# Reshaping a nanobody against a bacterial cold shock domain

A phenylalanine lies exposed on a strand of this bacterial cold shock domain-containing protein, beside two other phenylalanines and a histidine, with lysines and arginines around the rim. This patch is the binding site for a nanobody (VHH). None of these nanobodies has been made or assayed, so every structure and binding outcome is a computed prediction.

Target sequence: MASTNGTVKRLVSDKGFGFVAAADGNEYFFHQSSCAVPFDQLREGDSVTFETGQGPKGPRAENVRKSGS

Starting nanobody sequence: QVQLVESGGGSVQPGESLRLSCQASGRIDDLEAVAWYRQAPGKQRELVARISSSGSTYYGDSAWGRFTISRDNTRNTVYLQMTSLNVEDTAVYYCNGFTIEGGTYAGLEDYWGRGTQVTVSS

Structure prediction before any mutation:
């Protein structure tokens, strides 16, 4: 279980994706389909937890959910 | 570089069905997602349906359980099966896809087709 903490850095809401800035200094793409919380409830600056995975063209965040902190 | 070409639009009567196709020039499974949008005259473009590279689907309010998005990687094509069409579905339907090189916003490349007209009239 390789959960990572991060912050929602950017949302492209009309296209259903965004990016998180992880605590490790890296940025990860995520698609709406990888959110465990309704995508329209996410806002830039939200604290999130996610797992890293691989997409067709690079790394991505998966199972994105709001963290309790 | 990806080109997206829509087909299958046309004129139909209320209650009829159409299947739209979006064919990609590159490998469609290289796209993070493929979506159908539509724009009626005087209205903003709205999401109809989206399918991710993992096969997960999402439907906008306009689909109302009547539309199904699917992907055939062997034919490099995404379909939108539309049933129970009504006059409110009249619009230009656009295929959209994107890639994210390196997993960051700087690597975003967004692709749109030219659109296909769907007209529903009695």
């Amino acid at each position: 279980m390789a959960s990572t903490n991060g912050t929602v850095k950017r949302l492209v809401s009309d296209k259903g994706f965004g990016f998180v800035a992880a605590a490790d200094g890296n940025e990860y793409f995520f698609h709406q389909s990888s959110c465990a919380v309704p995508f329209d409830q996410l806002r830039e600056g939200d604290s999130v937890t996610f797992e890293t995975g691989q997409g067709p063209k690079g790394p991505r965040a998966e199972n994105v959910r709001k963290s309790g902190s | 570089q990806v080109q997206l070409v829509e087909s299958g639009g046309g004129s139909v009567q209320p209650g009829e069905s159409l299947r739209l196709s979006c064919q990609a020039s590159g490998r469609i499974d290289d796209l993070e997602a493929v979506a159908w949008y539509r724009q009626a005259p005087g209205k903003q473009r709205e999401l109809v349906a989206r399918i991710s590279s993992s096969g997960s689907t999402y439907y906008g309010d306009s689909a109302w359980g009547r539309f199904t998005i699917s992907r055939d990687n062997t034919r490099n094509t995404v379909y939108l099966q539309m049933t129970s069409l009504n006059v409110e579905d009249t619009a230009v339907y656009y295929c959209n896809g994107f890639t994210i090189e390196g997993g960051t916003y700087a690597g975003l490349e967004d692709y749109w087709g030219r659109g296909t007209q769907v007209t529903v009239s009695s």

Residues are numbered sequentially along each chain, not by an antibody scheme. All swaps are in the nanobody, and each variant is built on and compared with the working design, the best so far.

Variant 1. In S52I+F98Y, Ser52 of CDR2 only grazes target His31 and Ser33, while Phe98 of CDR3 rests against target Phe17 and Phe29. Predicted binding is about unchanged, and the swaps are not kept. Ile52 now leans on His31, and Tyr98 meets the same phenylalanines as before. Keeping an aromatic ring probably preserves that fit.

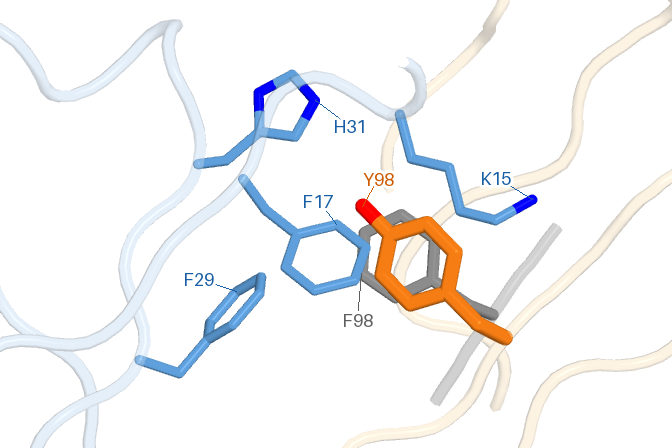
F98Y beside target Lys15, Phe17, Phe29 and His31, with the old side chain gray, the new one orange and target residues blue. Each close-up shows one of several predicted models, with close polar atoms joined by dashes; the description keeps to bonds found in a majority of the models.

Variant 2. I100S replaces a CDR3 isoleucine that lies against target Phe19 and Phe29. The result is a poorer predicted binder and is set aside. It has no reliably modelled placement on the target, but a small, polar serine would be expected to cover these rings less well than a branched hydrocarbon.

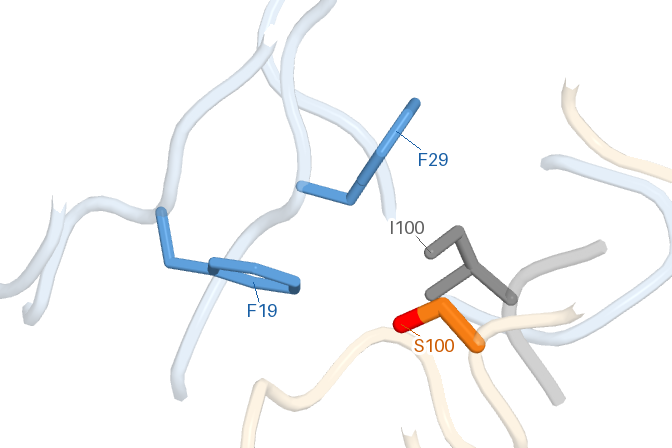
I100S with target Phe19 and Phe29.

Variant 3. F98L+I100L puts leucine at two CDR3 positions that together cover target Phe17, Phe19 and Phe29. This is a poorer predicted binder than the starting design, which stays in place. Its binding geometry is uncertain. Both positions remain hydrophobic, so shape may matter as well as greasiness, though either swap could be responsible.

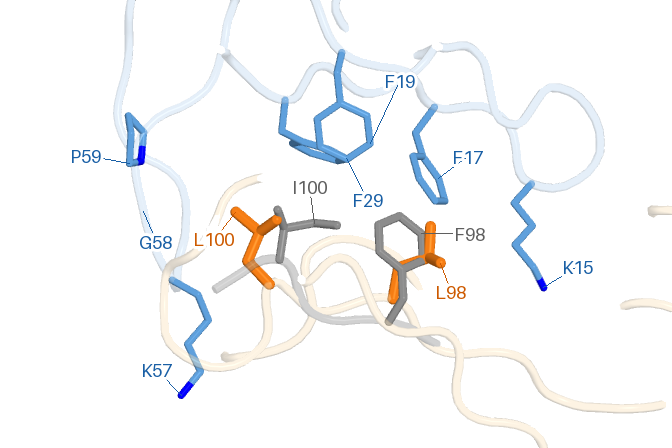
I100L and F98L, overlaid on the earlier design's position, near target Phe17, Phe19 and Phe29.

Variant 4. D30Y+R50Q+T104S alters all three CDRs. Asp30 lies against target Lys57, and Thr104 against target Glu27. Arg50 touches target His31 and hydrogen-bonds to Gln32 and the Lys15 backbone. The variant is a better predicted binder and becomes the working design. Gln50 keeps those hydrogen bonds and adds one to His31, Ser104 still meets Glu27, and Tyr30 only brushes Lys57. Nanobody Tyr58 also gains packing and a hydrogen bond at target Ser33. A neutral glutamine may suit the neighborhood of Lys15 better than a positive arginine, but no swap can be credited separately.

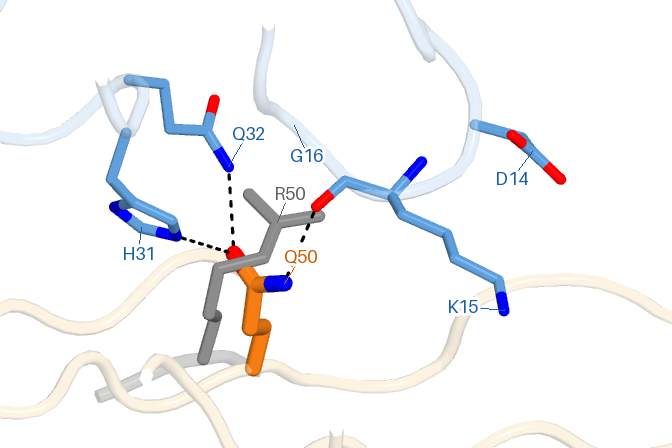
R50Q among target Asp14, Lys15, Gly16, His31 and Gln32.

Variant 5. Y30D+I100L+A106E changes Tyr30, which brushes target Lys57; Ile100, which covers target Phe19 and Phe29; and Ala106 of CDR3, which has no lasting contact. A much poorer predicted binder results, and it is dropped. With no dependable model of the complex, the loss cannot be traced to particular contacts. Leucine at position 100 is shared with variant 3, which makes it one suspect.

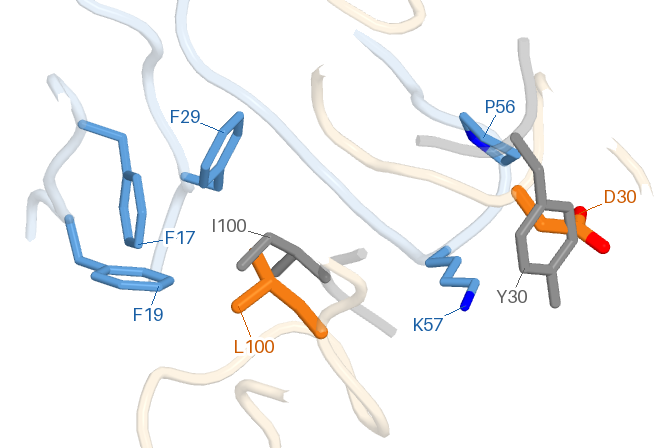
I100L and Y30D with target Phe17, Phe19, Phe29, Pro56 and Lys57.

Variant 6. Both swaps in T99S+L108F fall in CDR3, where Thr99 makes no consistent contact and Leu108 rests on target Phe17. The pair gives a better predicted binder and is carried forward. Phe108 reaches target Lys15 as well as Phe17, Ser99 grazes Lys57, and nanobody Ile100 now touches Phe17 too. The broader ring plausibly covers both the phenylalanine and the lysine's hydrocarbon stem, although Ser99 may share the credit.

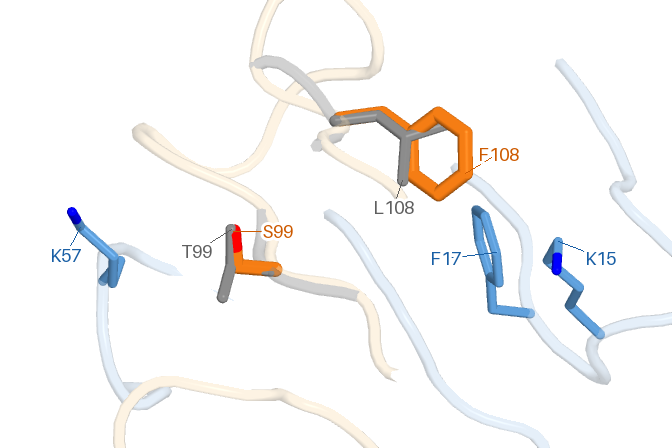
L108F and T99S with target Lys15, Phe17 and Lys57.

Variant 7. In A33N+Y58H+F98V, Ala33 of CDR1 scarcely reaches target His31. Tyr58 of CDR2 spans target His31, Gln32 and Ser33, hydrogen-bonding to the Ser33 backbone, and Phe98 covers target Phe17 and Phe29. This variant is a much poorer predicted binder and is discarded. Asn33 packs against His31 and hydrogen-bonds to it, but His58 retains only Gln32 and Val98 only Phe17. The coverage lost with two large rings probably outweighs the gains.

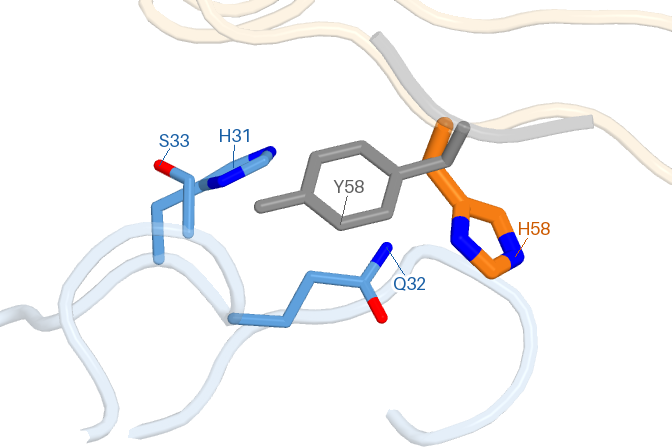
Y58H beside target His31, Gln32 and Ser33.

Variant 8. G102P replaces a CDR3 glycine whose backbone hydrogen-bonds to the backbone of target Lys57. It is a much poorer predicted binder, so the glycine stays. The model cannot place this variant with confidence. Proline lacks an amide hydrogen and restricts backbone angles, and either property could disturb a close pairing of main chains.

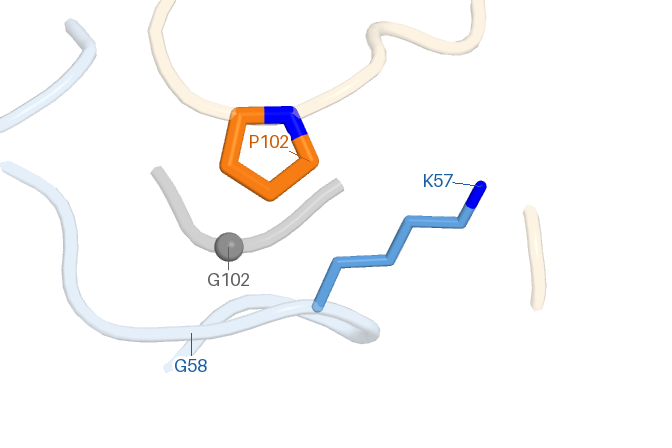
G102P next to target Lys57 and Gly58.

Variant 9. Y30D+I100L acts on Tyr30, which by now packs against and hydrogen-bonds to target Lys57, and on Ile100, which touches all three target phenylalanines. The working design stands, because this is a much poorer predicted binder. Its placement is unresolved. The loss resembles variant 5 without needing Glu106, but the effects of Asp30 and Leu100 remain entangled.

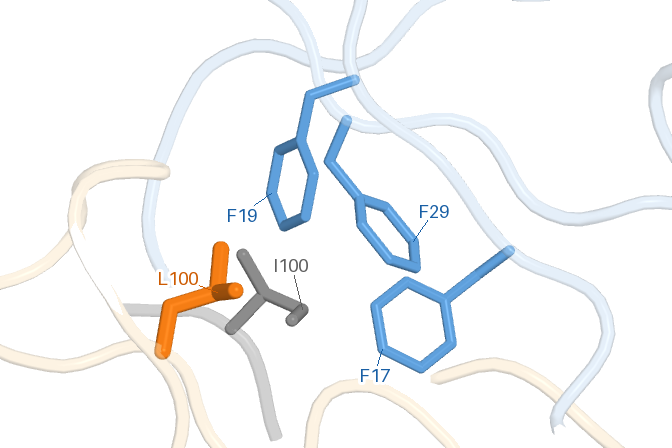
I100L with target Phe17, Phe19 and Phe29.

Variant 10. Y30D+Q50R+I100V restores two starting residues and shortens Ile100 on the target's phenylalanines. Tyr30 contacts target Lys57, and Gln50 hydrogen-bonds to target His31, Gln32 and the Lys15 backbone. The combination is a much poorer predicted binder and is not kept. Arg50 makes the same hydrogen bonds, while Asp30 keeps the packing on Lys57 without the hydrogen bond. Val100 loses Phe17 but bonds through its backbone to target Arg60. Nanobody Tyr58 lets go of target Ser33, and nanobody Tyr105 loses its bond to target Glu27. Undoing part of variant 4 may be the cause, though the valine is not excluded here.

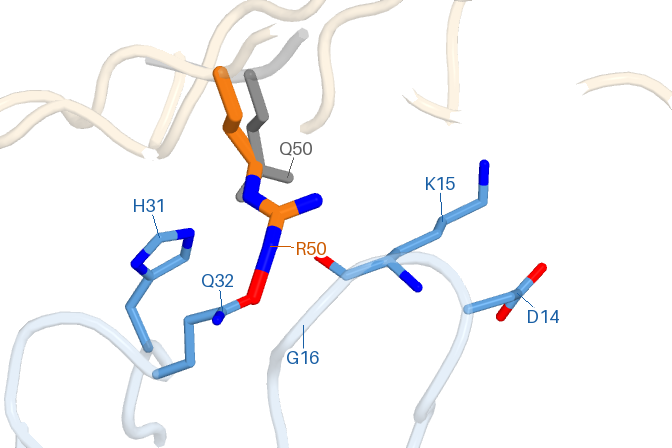
Q50R among target Asp14, Lys15, Gly16, His31 and Gln32.

Variant 11. G102I puts a bulky side chain on the glycine that pairs with the backbone of target Lys57. It makes a much poorer predicted binder and is rejected. No trustworthy arrangement of the complex emerges. Isoleucine has the amide hydrogen that proline lacks, so crowding or restricted backbone angles would better explain both results.

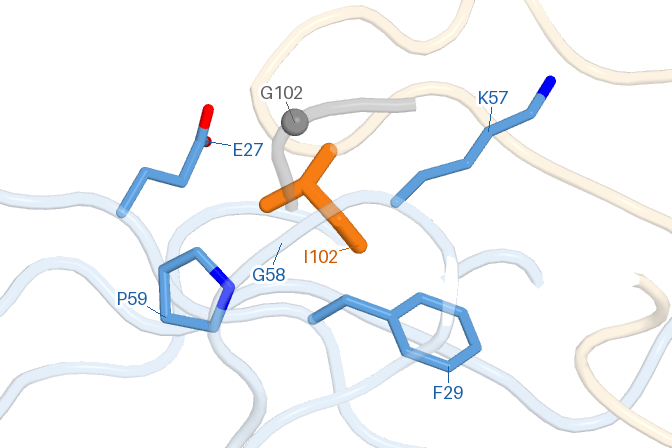
G102I with target Glu27, Phe29, Lys57, Gly58 and Pro59.

Variant 12. Y58R+N96E+G103L changes Tyr58, which spans target His31 to Ser33, and two CDR3 residues: Asn96, just within reach of target Lys15, and Gly103, paired backbone to backbone with target Phe29. This is a much poorer predicted binder, and none of the swaps is retained. Glu96 forms a salt bridge with Lys15, but Arg58 holds only Gln32, and Leu103 trades the backbone bond for contact with target Pro59. Nanobody Gln50 and Tyr105 also lose hydrogen bonds. The new charge pair apparently cannot offset these disruptions.

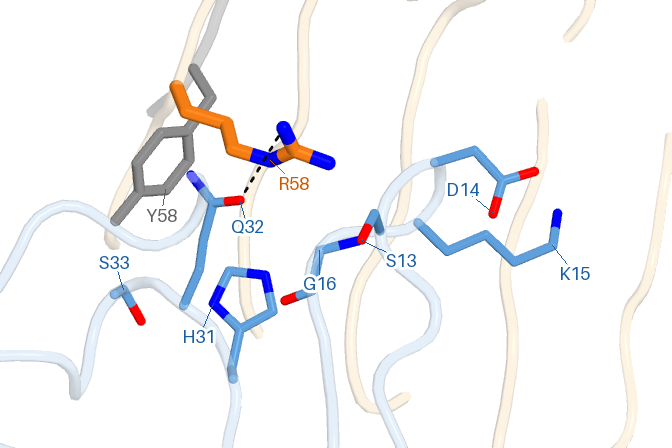
Y58R near target Lys15, His31, Gln32 and Ser33.

Variant 13. L31F enlarges a CDR1 leucine that has no persistent contact with the target. The variant is a better predicted binder and takes over as the working design. Phe31 itself only skims target Lys57. Elsewhere, the backbones of nanobody Tyr30 and Ile100 gain hydrogen bonds to target Lys57 and Arg60, respectively, and Phe98 reaches target Lys15. Nanobody Glu101 loses its salt bridge to Lys57, and Tyr105 its bond to Glu27. The benefit seems indirect, perhaps from a resettling of the loops.

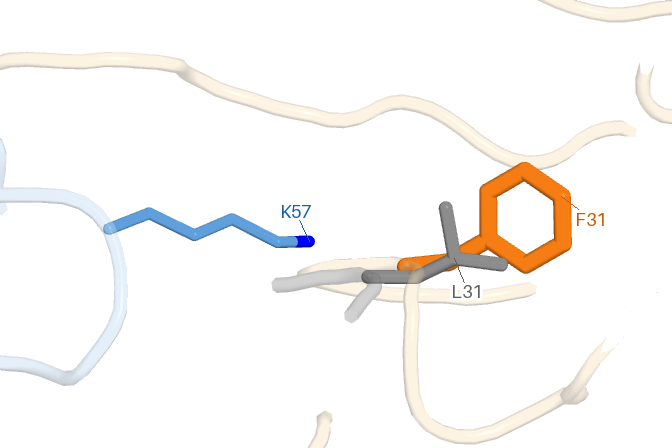
L31F beside target Lys57.

Variant 14. I100V, alone this time, trims a residue that touches target Phe17, Phe19, Phe29 and Arg60. It is about as good a predicted binder as the working design, which keeps its isoleucine. Val100 still covers Phe19 and Phe29 and preserves the backbone hydrogen bond to Arg60. Valine and isoleucine both branch at the beta carbon, unlike serine and leucine, and that shape may be what fits here. The result also points toward the two reversions as the trouble in variant 10.

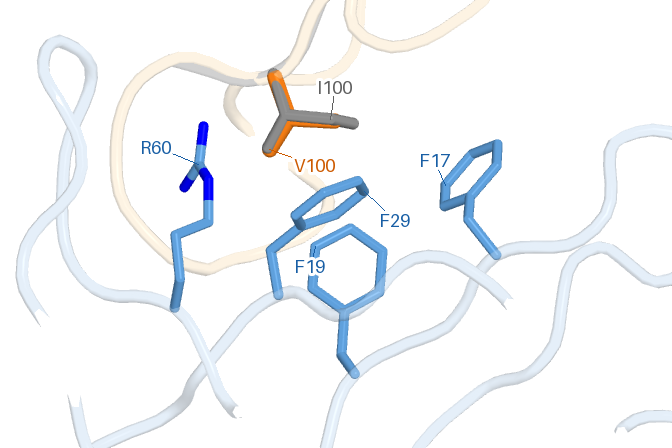
I100V with target Phe17, Phe19, Phe29 and Arg60.

Variant 15. E109H replaces a CDR3 glutamate that makes no regular contact with the target. A better predicted binder results, and the swap is kept. His109 also stays clear of the target, and the only new contact is nanobody Glu101 against target Lys57. The contacts do not really explain the gain.

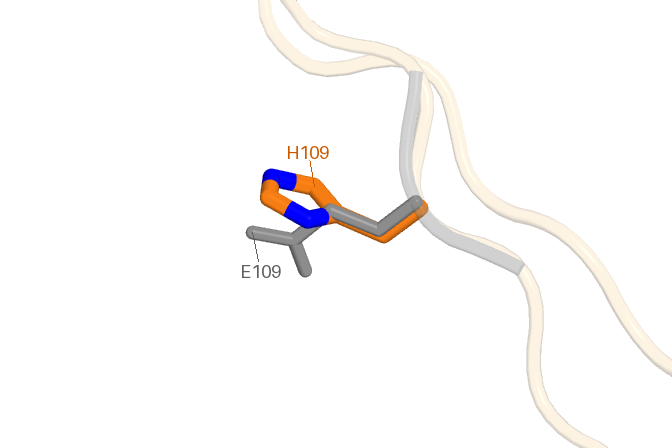
E109H, with no target residue near enough to draw.

Variant 16. G102S adds a small side chain to the glycine whose backbone now hydrogen-bonds to both target Lys57 and Arg60. The variant is a much poorer predicted binder and is not adopted. Ser102 keeps the Lys57 bond but loses Arg60, as does nanobody Ile100. Nanobody Gly103 gains a backbone bond to Lys57, while Glu32 loses its salt bridge to that lysine and Ser104 leaves target Glu27. Together with proline and isoleucine, this suggests that the loop needs glycine's small size or backbone freedom.

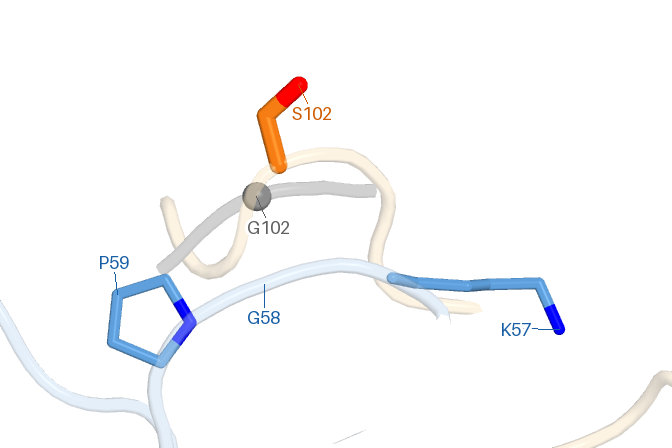
G102S next to target Lys57, Gly58 and Pro59.

The best design overall is variant 15, which carries D30Y+L31F+R50Q+T99S+T104S+L108F+E109H. It is a much better predicted binder than the start, and its interface is modelled with confidence.

Final nanobody sequence: QVQLVESGGGSVQPGESLRLSCQASGRIDYFEAVAWYRQAPGKQRELVAQISSSGSTYYGDSAWGRFTISRDNTRNTVYLQMTSLNVEDTAVYYCNGFSIEGGSYAGFHDYWGRGTQVTVSS

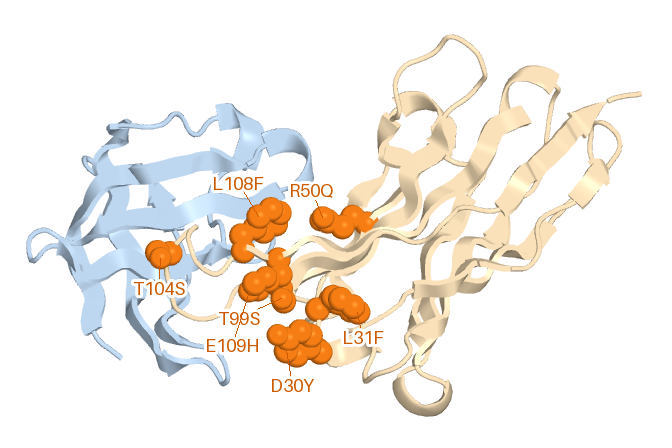
The whole final complex, with the target pale blue, the nanobody pale orange and side chains that differ from the start as orange spheres.

The predictions favor a nanobody that covers target Phe17, Phe19 and Phe29 with well-shaped hydrophobic side chains from CDR3. That means an aromatic ring at position 98, isoleucine or valine at 100, and probably phenylalanine at 108, with Tyr105 extending over target Arg10, Val12 and Phe19. They favor glycine at 102, and less certainly at 103, where the loop pairs with the target's backbone.

Around this core, the favored design sets Gln50 and Tyr58 against the target's His31 to Ser33 stretch and Tyr30 against Lys57, although these were only ever changed alongside other residues. Nanobody Glu32 meets the charges of target Lys57 and Arg60, and Asp110 meets Lys15. Phe31 and His109 improve predicted binding with little or no direct contact. The predictions argue against replacing Gly102 or putting serine at 100. More tentatively, they disfavor leucine at 100, giving up the rings at 58 and 98, and restoring Asp30 and Arg50.